# Fitting a minibinder to a blue light sensor protein

The surface this binder covers on the blue light sensor protein from Paracoccaceae is mostly helical, with contributions from a strand and nearby loops. It mixes nonpolar side chains with acidic and basic ones.

Target sequence: MTDPRLVPEGPRPAGQDASDLMTLSYRSVAQEDLSQPAIDGMVTKAQRFNASAGITGVLLHDGRYFLQILEGPLEQVTRLFSSISADTRHSEILPFAIRWLIRRRFDDWSMRLIGPMATRAVAADMAEIDGADPARIDRLATDVLAMLRR

Starting binder, 69 residues: DEFIERVLSHFPEEQREAVEKAARAAEEEAKKDPEIADLLEKVRRPEDPEFSEPFLRLILALDEAERRR

This is the structural model for those sequences.
Amino acid sequence: MTDPRLVPEGPRPAGQDASDLMTLSYRSVAQEDLSQPAIDGMVTKAQRFNASAGITGVLLHDGRYFLQILEGPLEQVTRLFSSISADTRHSEILPFAIRWLIRRRFDDWSMRLIGPMATRAVAADMAEIDGADPARIDRLATDVLAMLRR
Amino acid sequence: DEFIERVLSHFPEEQREAVEKAARAAEEEAKKDPEIADLLEKVRRPEDPEFSEPFLRLILALDEAERRR
């Protein structure tokens, strides 16, 4: 049931179980010729599913790569990631930065798309964001939150 | 170009090409979008110690304006 590669790292919040809050990030290569309407449709479906599953997050797309940061209950996020892994609209799916969370960072968004101009400004190094530098994903999340803060 | 150079001075070298492109796009969009013009004005205030945050918000607004077209 639970893929051992998807076991969250770090201190687990006390008194919690499989519904404990966690985060998972992944990077993937978008299907060539994927249109903006197709991406918009993917986001709309994700927003509906995530809202019902208690999942929040952001999706970055620079024109070639996707990078998604997901937050939610362990069972729901791992189930969602299984579905993401089977989606033929992208390939070379690399999960990383899988951790327990105390509190959501993207609480206001069941899925917020960050378009190519904004993505390139905070992640020109997208091809190198792969978990080898644990601090990099945190800096990315900070920059994305700064974009979204009012 | 004084505006562009000021913007780039706040970003690491590896981000500068994308940042310059975004800054130039912001100048063009501001001519027709009052929200972009307001955000660009905040970016141009040299006394702001937190320059990068207003710029990132500007870029997000540019992405959204582009998608509306």

All structures and binding effects here come from computation, and none has been measured. Each round makes one or more changes to the binder that leads so far, called the incumbent, and is judged against it.

## The binder's fourth helix

Round 1 tries E53R+E64W+R67A on the starting design, which has no reliable bound position from which to read contacts. Does binding get better or worse?

Prediction: Worse, most likely. The variant cannot be placed reliably either, so contacts offer no explanation.

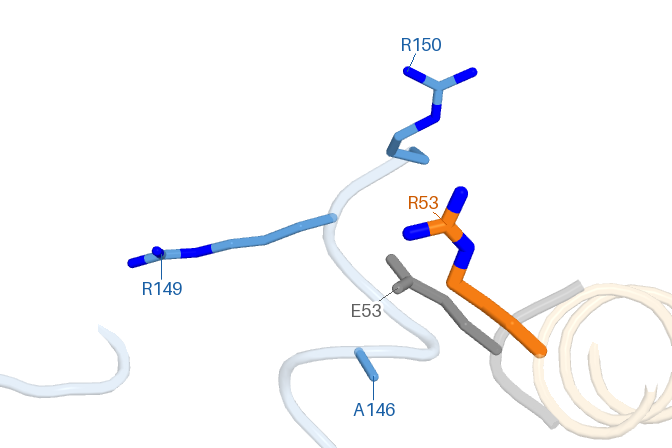
E53R is shown near target A146, R149 and R150, with the old side chain gray, the new one orange and target residues blue. In every panel, a dashed line is a polar contact in that particular model; some don't hold up in repeat predictions, and the text doesn't count them.

Round 2 shortens a leucine with L56A, again with no dependable contacts to consult. What does this do to affinity?

Prediction: Reduces it. The binder's placement stays uncertain, as does the cause.

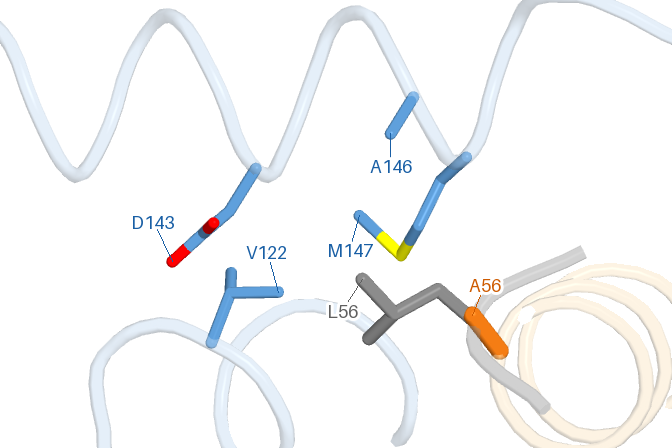
L56A is shown with target V122, D143, A146 and M147.

Round 3 makes P54L, replacing a fourth-helix proline whose contacts are likewise unknown. Does it strengthen, weaken or preserve binding?

Prediction: Strengthens it greatly, by this estimate, and P54L is carried forward. The binder now takes a defined position, although L54 has no consistent contact with the target. Proline lacks the backbone NH used in helical hydrogen bonds, so replacing it may steady the helix that presents the contacting residues.

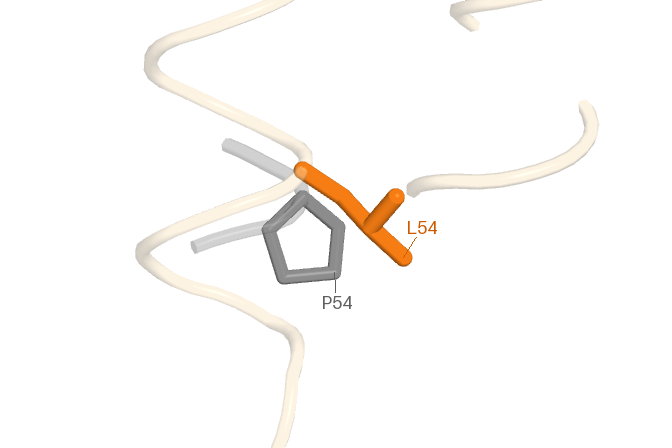
P54L is shown with no target residue near enough to draw.

Round 4 tries E53F+R67F. Binder E53 rests against target A146, while binder R67 lies against target Q36 and L113 and forms a salt bridge with D40. Can this variant be ordered without fear of losing binding?

Prediction: No, binding likely drops sharply. F53 still meets target A146, and F67 touches Q36, L113, G115 and P116, but the salt bridge is gone. Added nonpolar contact may be a poor trade for that charge pair, though neither change is tested alone.

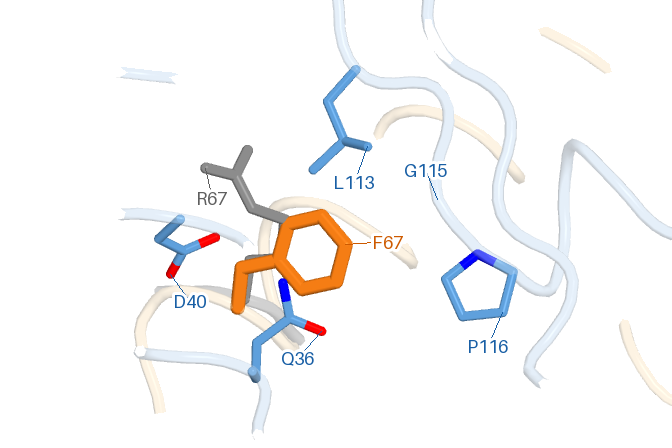
R67F is shown with target Q36, D40, L113, G115 and P116.

Round 5 combines L60V+E66M+R67W. Binder L60 touches target M147, E66 grazes target M117, and R67 holds target Q36, L113 and D40. Is the combination harmful or helpful?

Prediction: Very harmful, apparently. V60 and M66 keep their predecessors' partners. W67 meets target Q36, L113 and G115 but cannot pair with D40, and binder E53 leaves target A146. The missing salt bridge is again a suspect, among several.

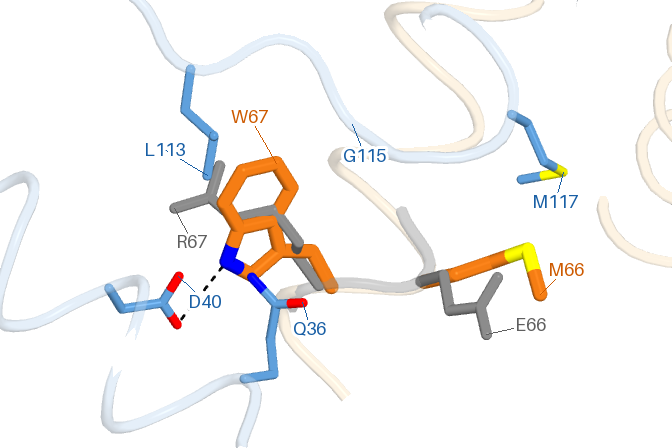
R67W and E66M are shown with target Q36, D40, L113, G115 and M117.

## Around target M117, V122 and M147

Round 6 applies L56A to the incumbent, where binder L56 nestles against target V122 and M147. Does binding get better or worse?

Prediction: Much worse, most likely. The binder no longer settles into a clear position. Alanine is probably too short to span these two nonpolar side chains.

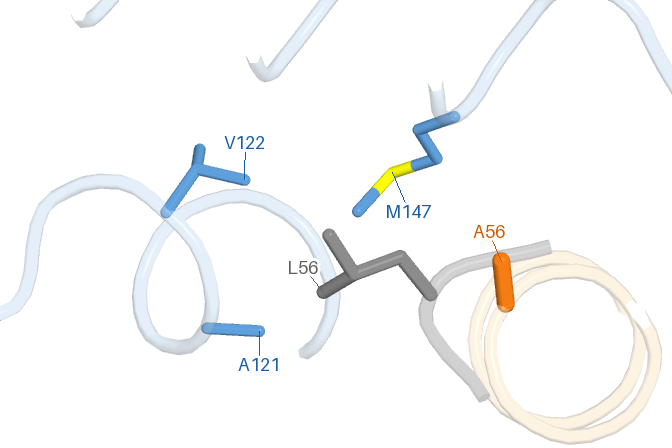
L56A is shown with target A121, V122 and M147.

Round 7 makes A22K in the binder's second helix, where the alanine sits against target M117. What happens to affinity?

Prediction: It falls steeply, and no trustworthy bound arrangement emerges. A long, charged lysine plausibly fits badly in a close, nonpolar spot.

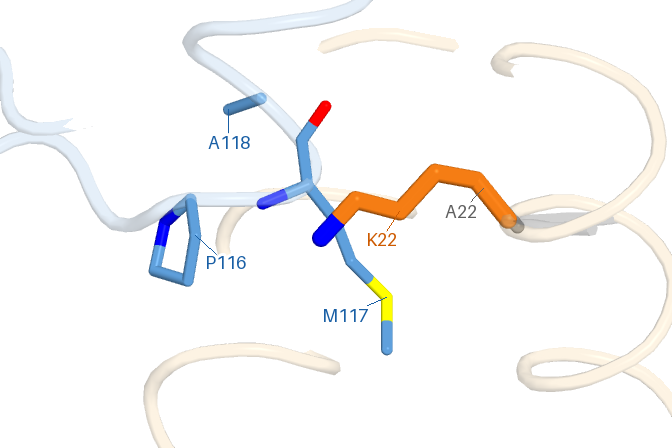
A22K, overlaid on the earlier design's pose, is shown with target P116, M117 and A118.

Round 8 tries L56V at the leucine touching target V122 and M147. Is binding strengthened, weakened or preserved?

Prediction: Greatly weakened, by this estimate, with the binder's placement in doubt. Being nonpolar seems insufficient here: valine has less reach than leucine, and its branching near the backbone suits helices less well.

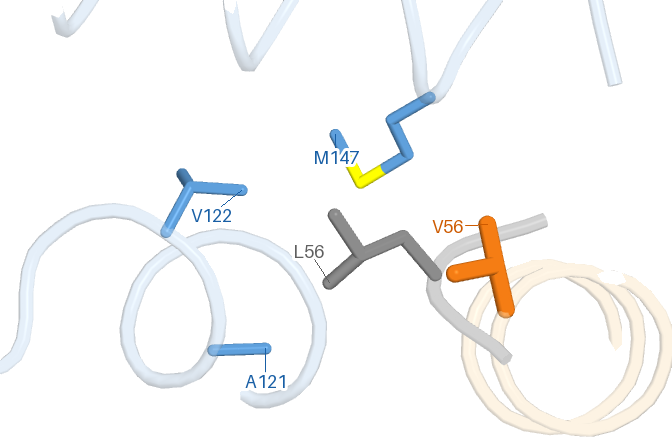
L56V is shown with target A121, V122 and M147.

Round 9 combines L62F+E64P+E66M. Binder L62 leans on target M117, E64 forms a salt bridge with target R112, and E66 only brushes M117. Is this safe to order without losing binding?

Prediction: No, binding likely falls a long way, and the complex becomes ill defined. Proline removes a charge and may distort the helix, while phenylalanine may crowd target M117. Their effects cannot be separated.

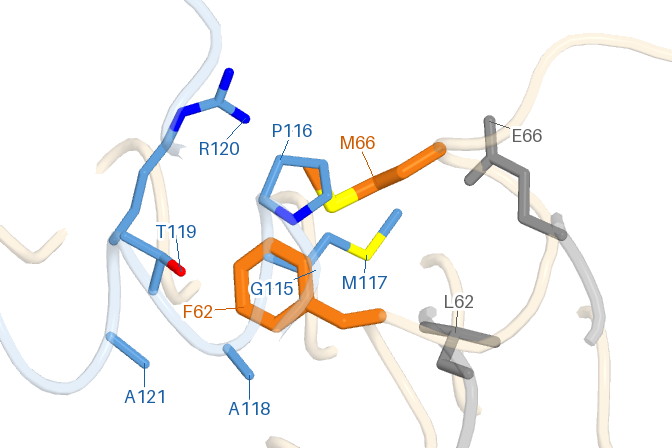
E66M and L62F, overlaid on the earlier design's pose, are shown with target G115 through A121.

Round 10 tries Q15F+L60W+D63S. Binder Q15 hydrogen-bonds to the backbone of target A121, and L60 touches target M147. Binder D63 lies along target G115, P116 and M117 and hydrogen-bonds to the backbone of M117 and A118. Harmful or helpful?

Prediction: Very harmful, apparently, leaving no dependable pose. Phenylalanine cannot make glutamine's hydrogen bond, serine may not replace aspartate's, and tryptophan may be too bulky. Any of these could contribute.

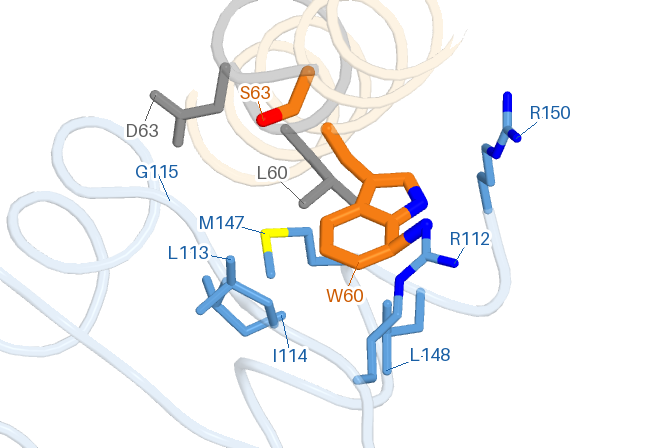
L60W and D63S are shown with target R112 through G115, M147, L148 and R150.

## The stretch by target R112, V122 and D143

Round 11 makes L60N, exchanging the leucine against target M147 for a polar amide. Does binding get better or worse?

Prediction: Better, most likely, and L60N joins the incumbent. N60 still touches target M147. Binder Q15 gains contact with target V122 and a hydrogen bond to its backbone, while L56 shifts from target V122 to D143. Binder R57 loses its hydrogen bond to the backbone of target R149, and R67 leaves target Q36. With target R112 nearby, a polar residue may suit this position, though the mixed shifts leave the cause uncertain.

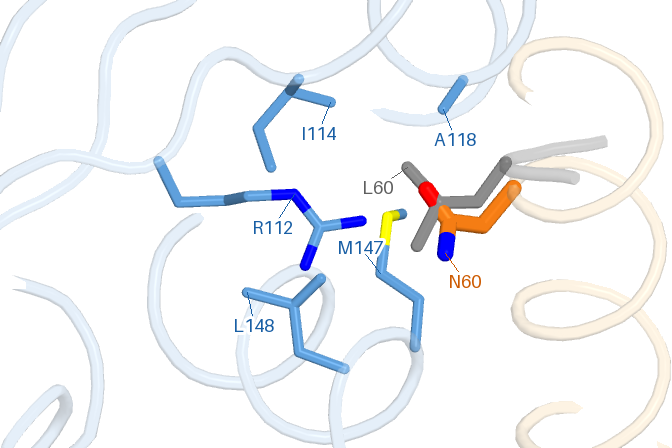
L60N is shown with target R112, I114, A118, M147 and L148.

Round 12 combines Q15R+E53R+I59V. Binder Q15 touches target V122 and bonds to its backbone, E53 meets target A146, and I59 rests on target M117 and A118. What does this do to affinity?

Prediction: Raises it, and all three changes are kept. R15 touches target V122, hydrogen-bonds to the A121 backbone and forms a salt bridge with D143. R53 keeps target A146 and adds a hydrogen bond to the R149 backbone. V59 retains both partners, and binder L56 regains target V122. The arginines' new polar links plausibly help, but no single change can claim the gain.

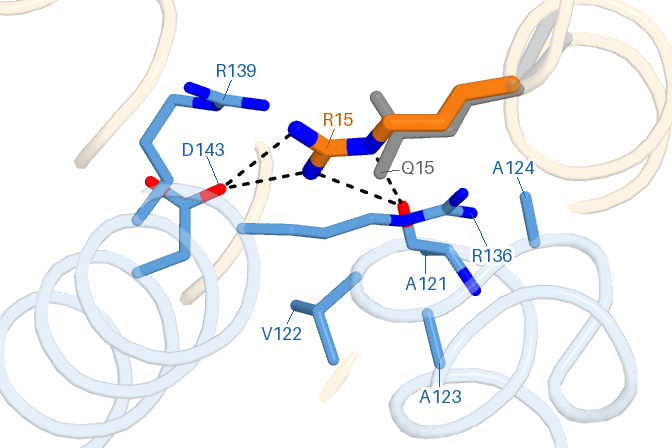
Q15R is shown with target A121 through A124, R136, R139 and D143.

Round 13 tries L56R where the leucine now touches target V122, D143 and M147. Does it strengthen, weaken or preserve binding?

Prediction: Weakens it severely, by this estimate, and the binder has no convincing placement. Despite the nearby aspartate, burying a charge between valine and methionine is probably too costly.

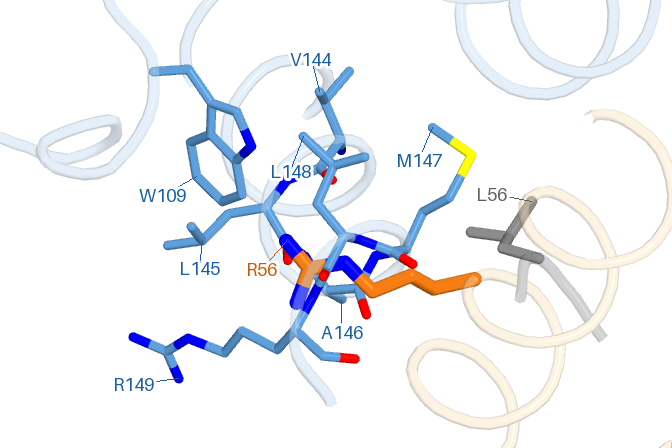
L56R, overlaid on the earlier design's pose, is shown with target W109 and V144 through R149.

Round 14 pairs P46A+N60D. Binder P46 lies in a loop without lasting target contact, and N60 touches target M147. Can this be ordered without worry about binding?

Prediction: Yes, binding should improve, and both changes are carried forward. D60 keeps target M147 and adds a salt bridge with R112, while A46 makes no consistent contact. Binder R67 regains target Q36, although A22 and A25 ease away from target M117 and L56 leaves target D143. The new charge pair is a likely contributor, but a loop effect cannot be excluded.

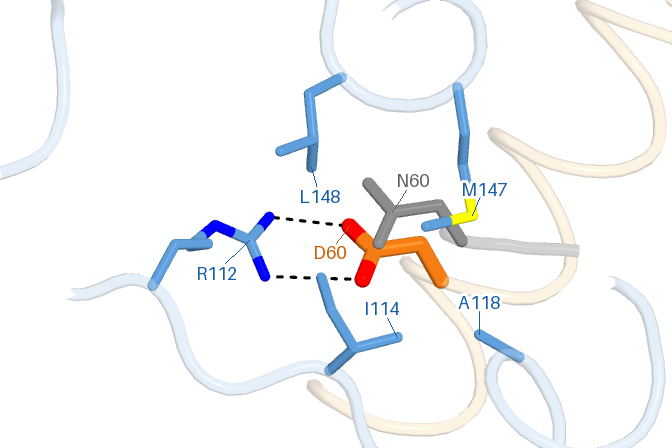
N60D is shown with target R112, I114, A118, M147 and L148.

## Target A121 and its neighbors

Round 15 tries R53V+L56W. Binder R53 touches target A146 and bonds to the R149 backbone, while L56 sits against target V122 and M147. Is the pair harmful or helpful?

Prediction: Harmful, apparently. V53 keeps target A146 but loses the hydrogen bond. W56 spreads across target A121, V122, D143 and M147 and bonds to the A121 backbone, while binder D63 slips off target P116. The large ring may displace the helix, or the lost arginine may outweigh the added contacts.

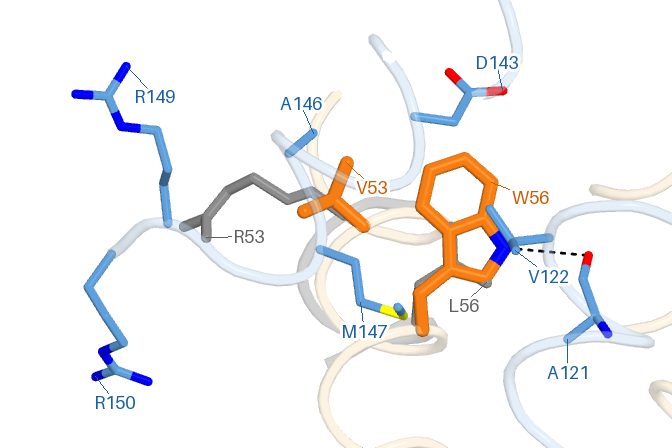
L56W and R53V are shown with target A121, V122, D143, A146, M147 and R149.

Round 16 makes A22W at an alanine that now only skims target M117. Does binding get better or worse?

Prediction: Much worse, most likely, with no settled bound position. Since lysine also fares badly here, lack of room is the simplest shared explanation.

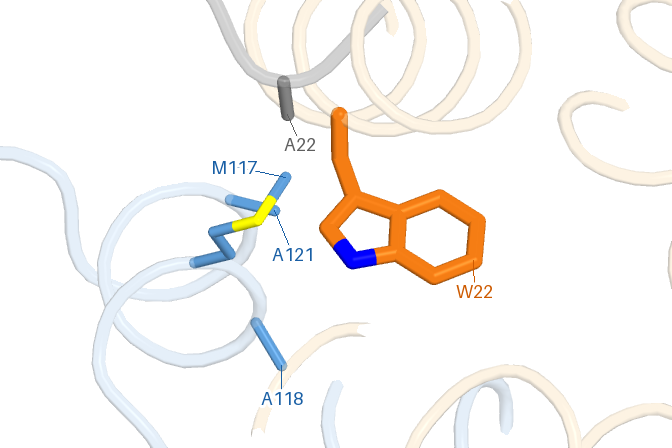
A22W is shown with target M117, A118 and A121.

Round 17 tries L56M at the leucine lying against target V122 and M147. What does it do to affinity?

Prediction: Leaves it about the same, so the incumbent stays. M56 keeps both partners and adds target A121, and binder A22 and A25 return to target M117. Flexible, nonpolar and close to leucine in size, methionine seems to do the same job.

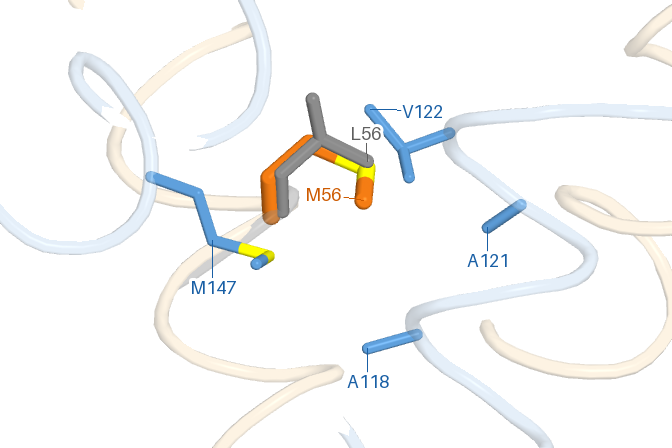
L56M is shown with target A118, A121, V122 and M147.

## The whole interface

The best design comes from round 14. It carries Q15R+P46A+E53R+P54L+I59V+L60D, has a confidently modelled interface, and is predicted to bind far better than the start.

Final sequence: DEFIERVLSHFPEERREAVEKAARAAEEEAKKDPEIADLLEKVRRAEDPEFSRLFLRLVDALDEAERRR

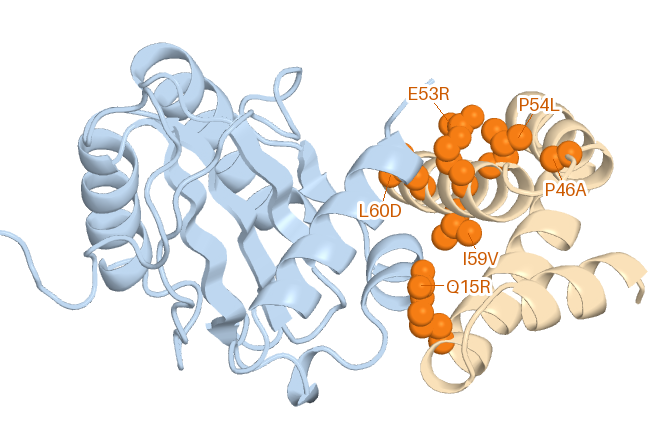
The final complex is shown with the target pale blue, the binder pale orange and side chains that differ from the start as orange spheres.

The predictions favor a closely fitted nonpolar center. Binder position 56 needs leucine or methionine against target V122 and M147. Binder V59 and L62 cover target M117, while A18 and V19 meet target R120 and A121. Position 22 does best kept small.

Around that center, they favor matched polar partners: binder R15 with target D143, binder D60 with target R112, and binder R67 with target D40. Binder D63 hydrogen-bonds to the target backbone at M117 and A118, and binder R53 and R57 reach it near the target's C-terminus. Support for these comes mostly from modelled contacts and combined changes, so their individual worth is less certain.

The predictions argue against proline in the fourth helix, short or charged residues at 56, large ones at 22 and, more tentatively, aromatic replacements for R67.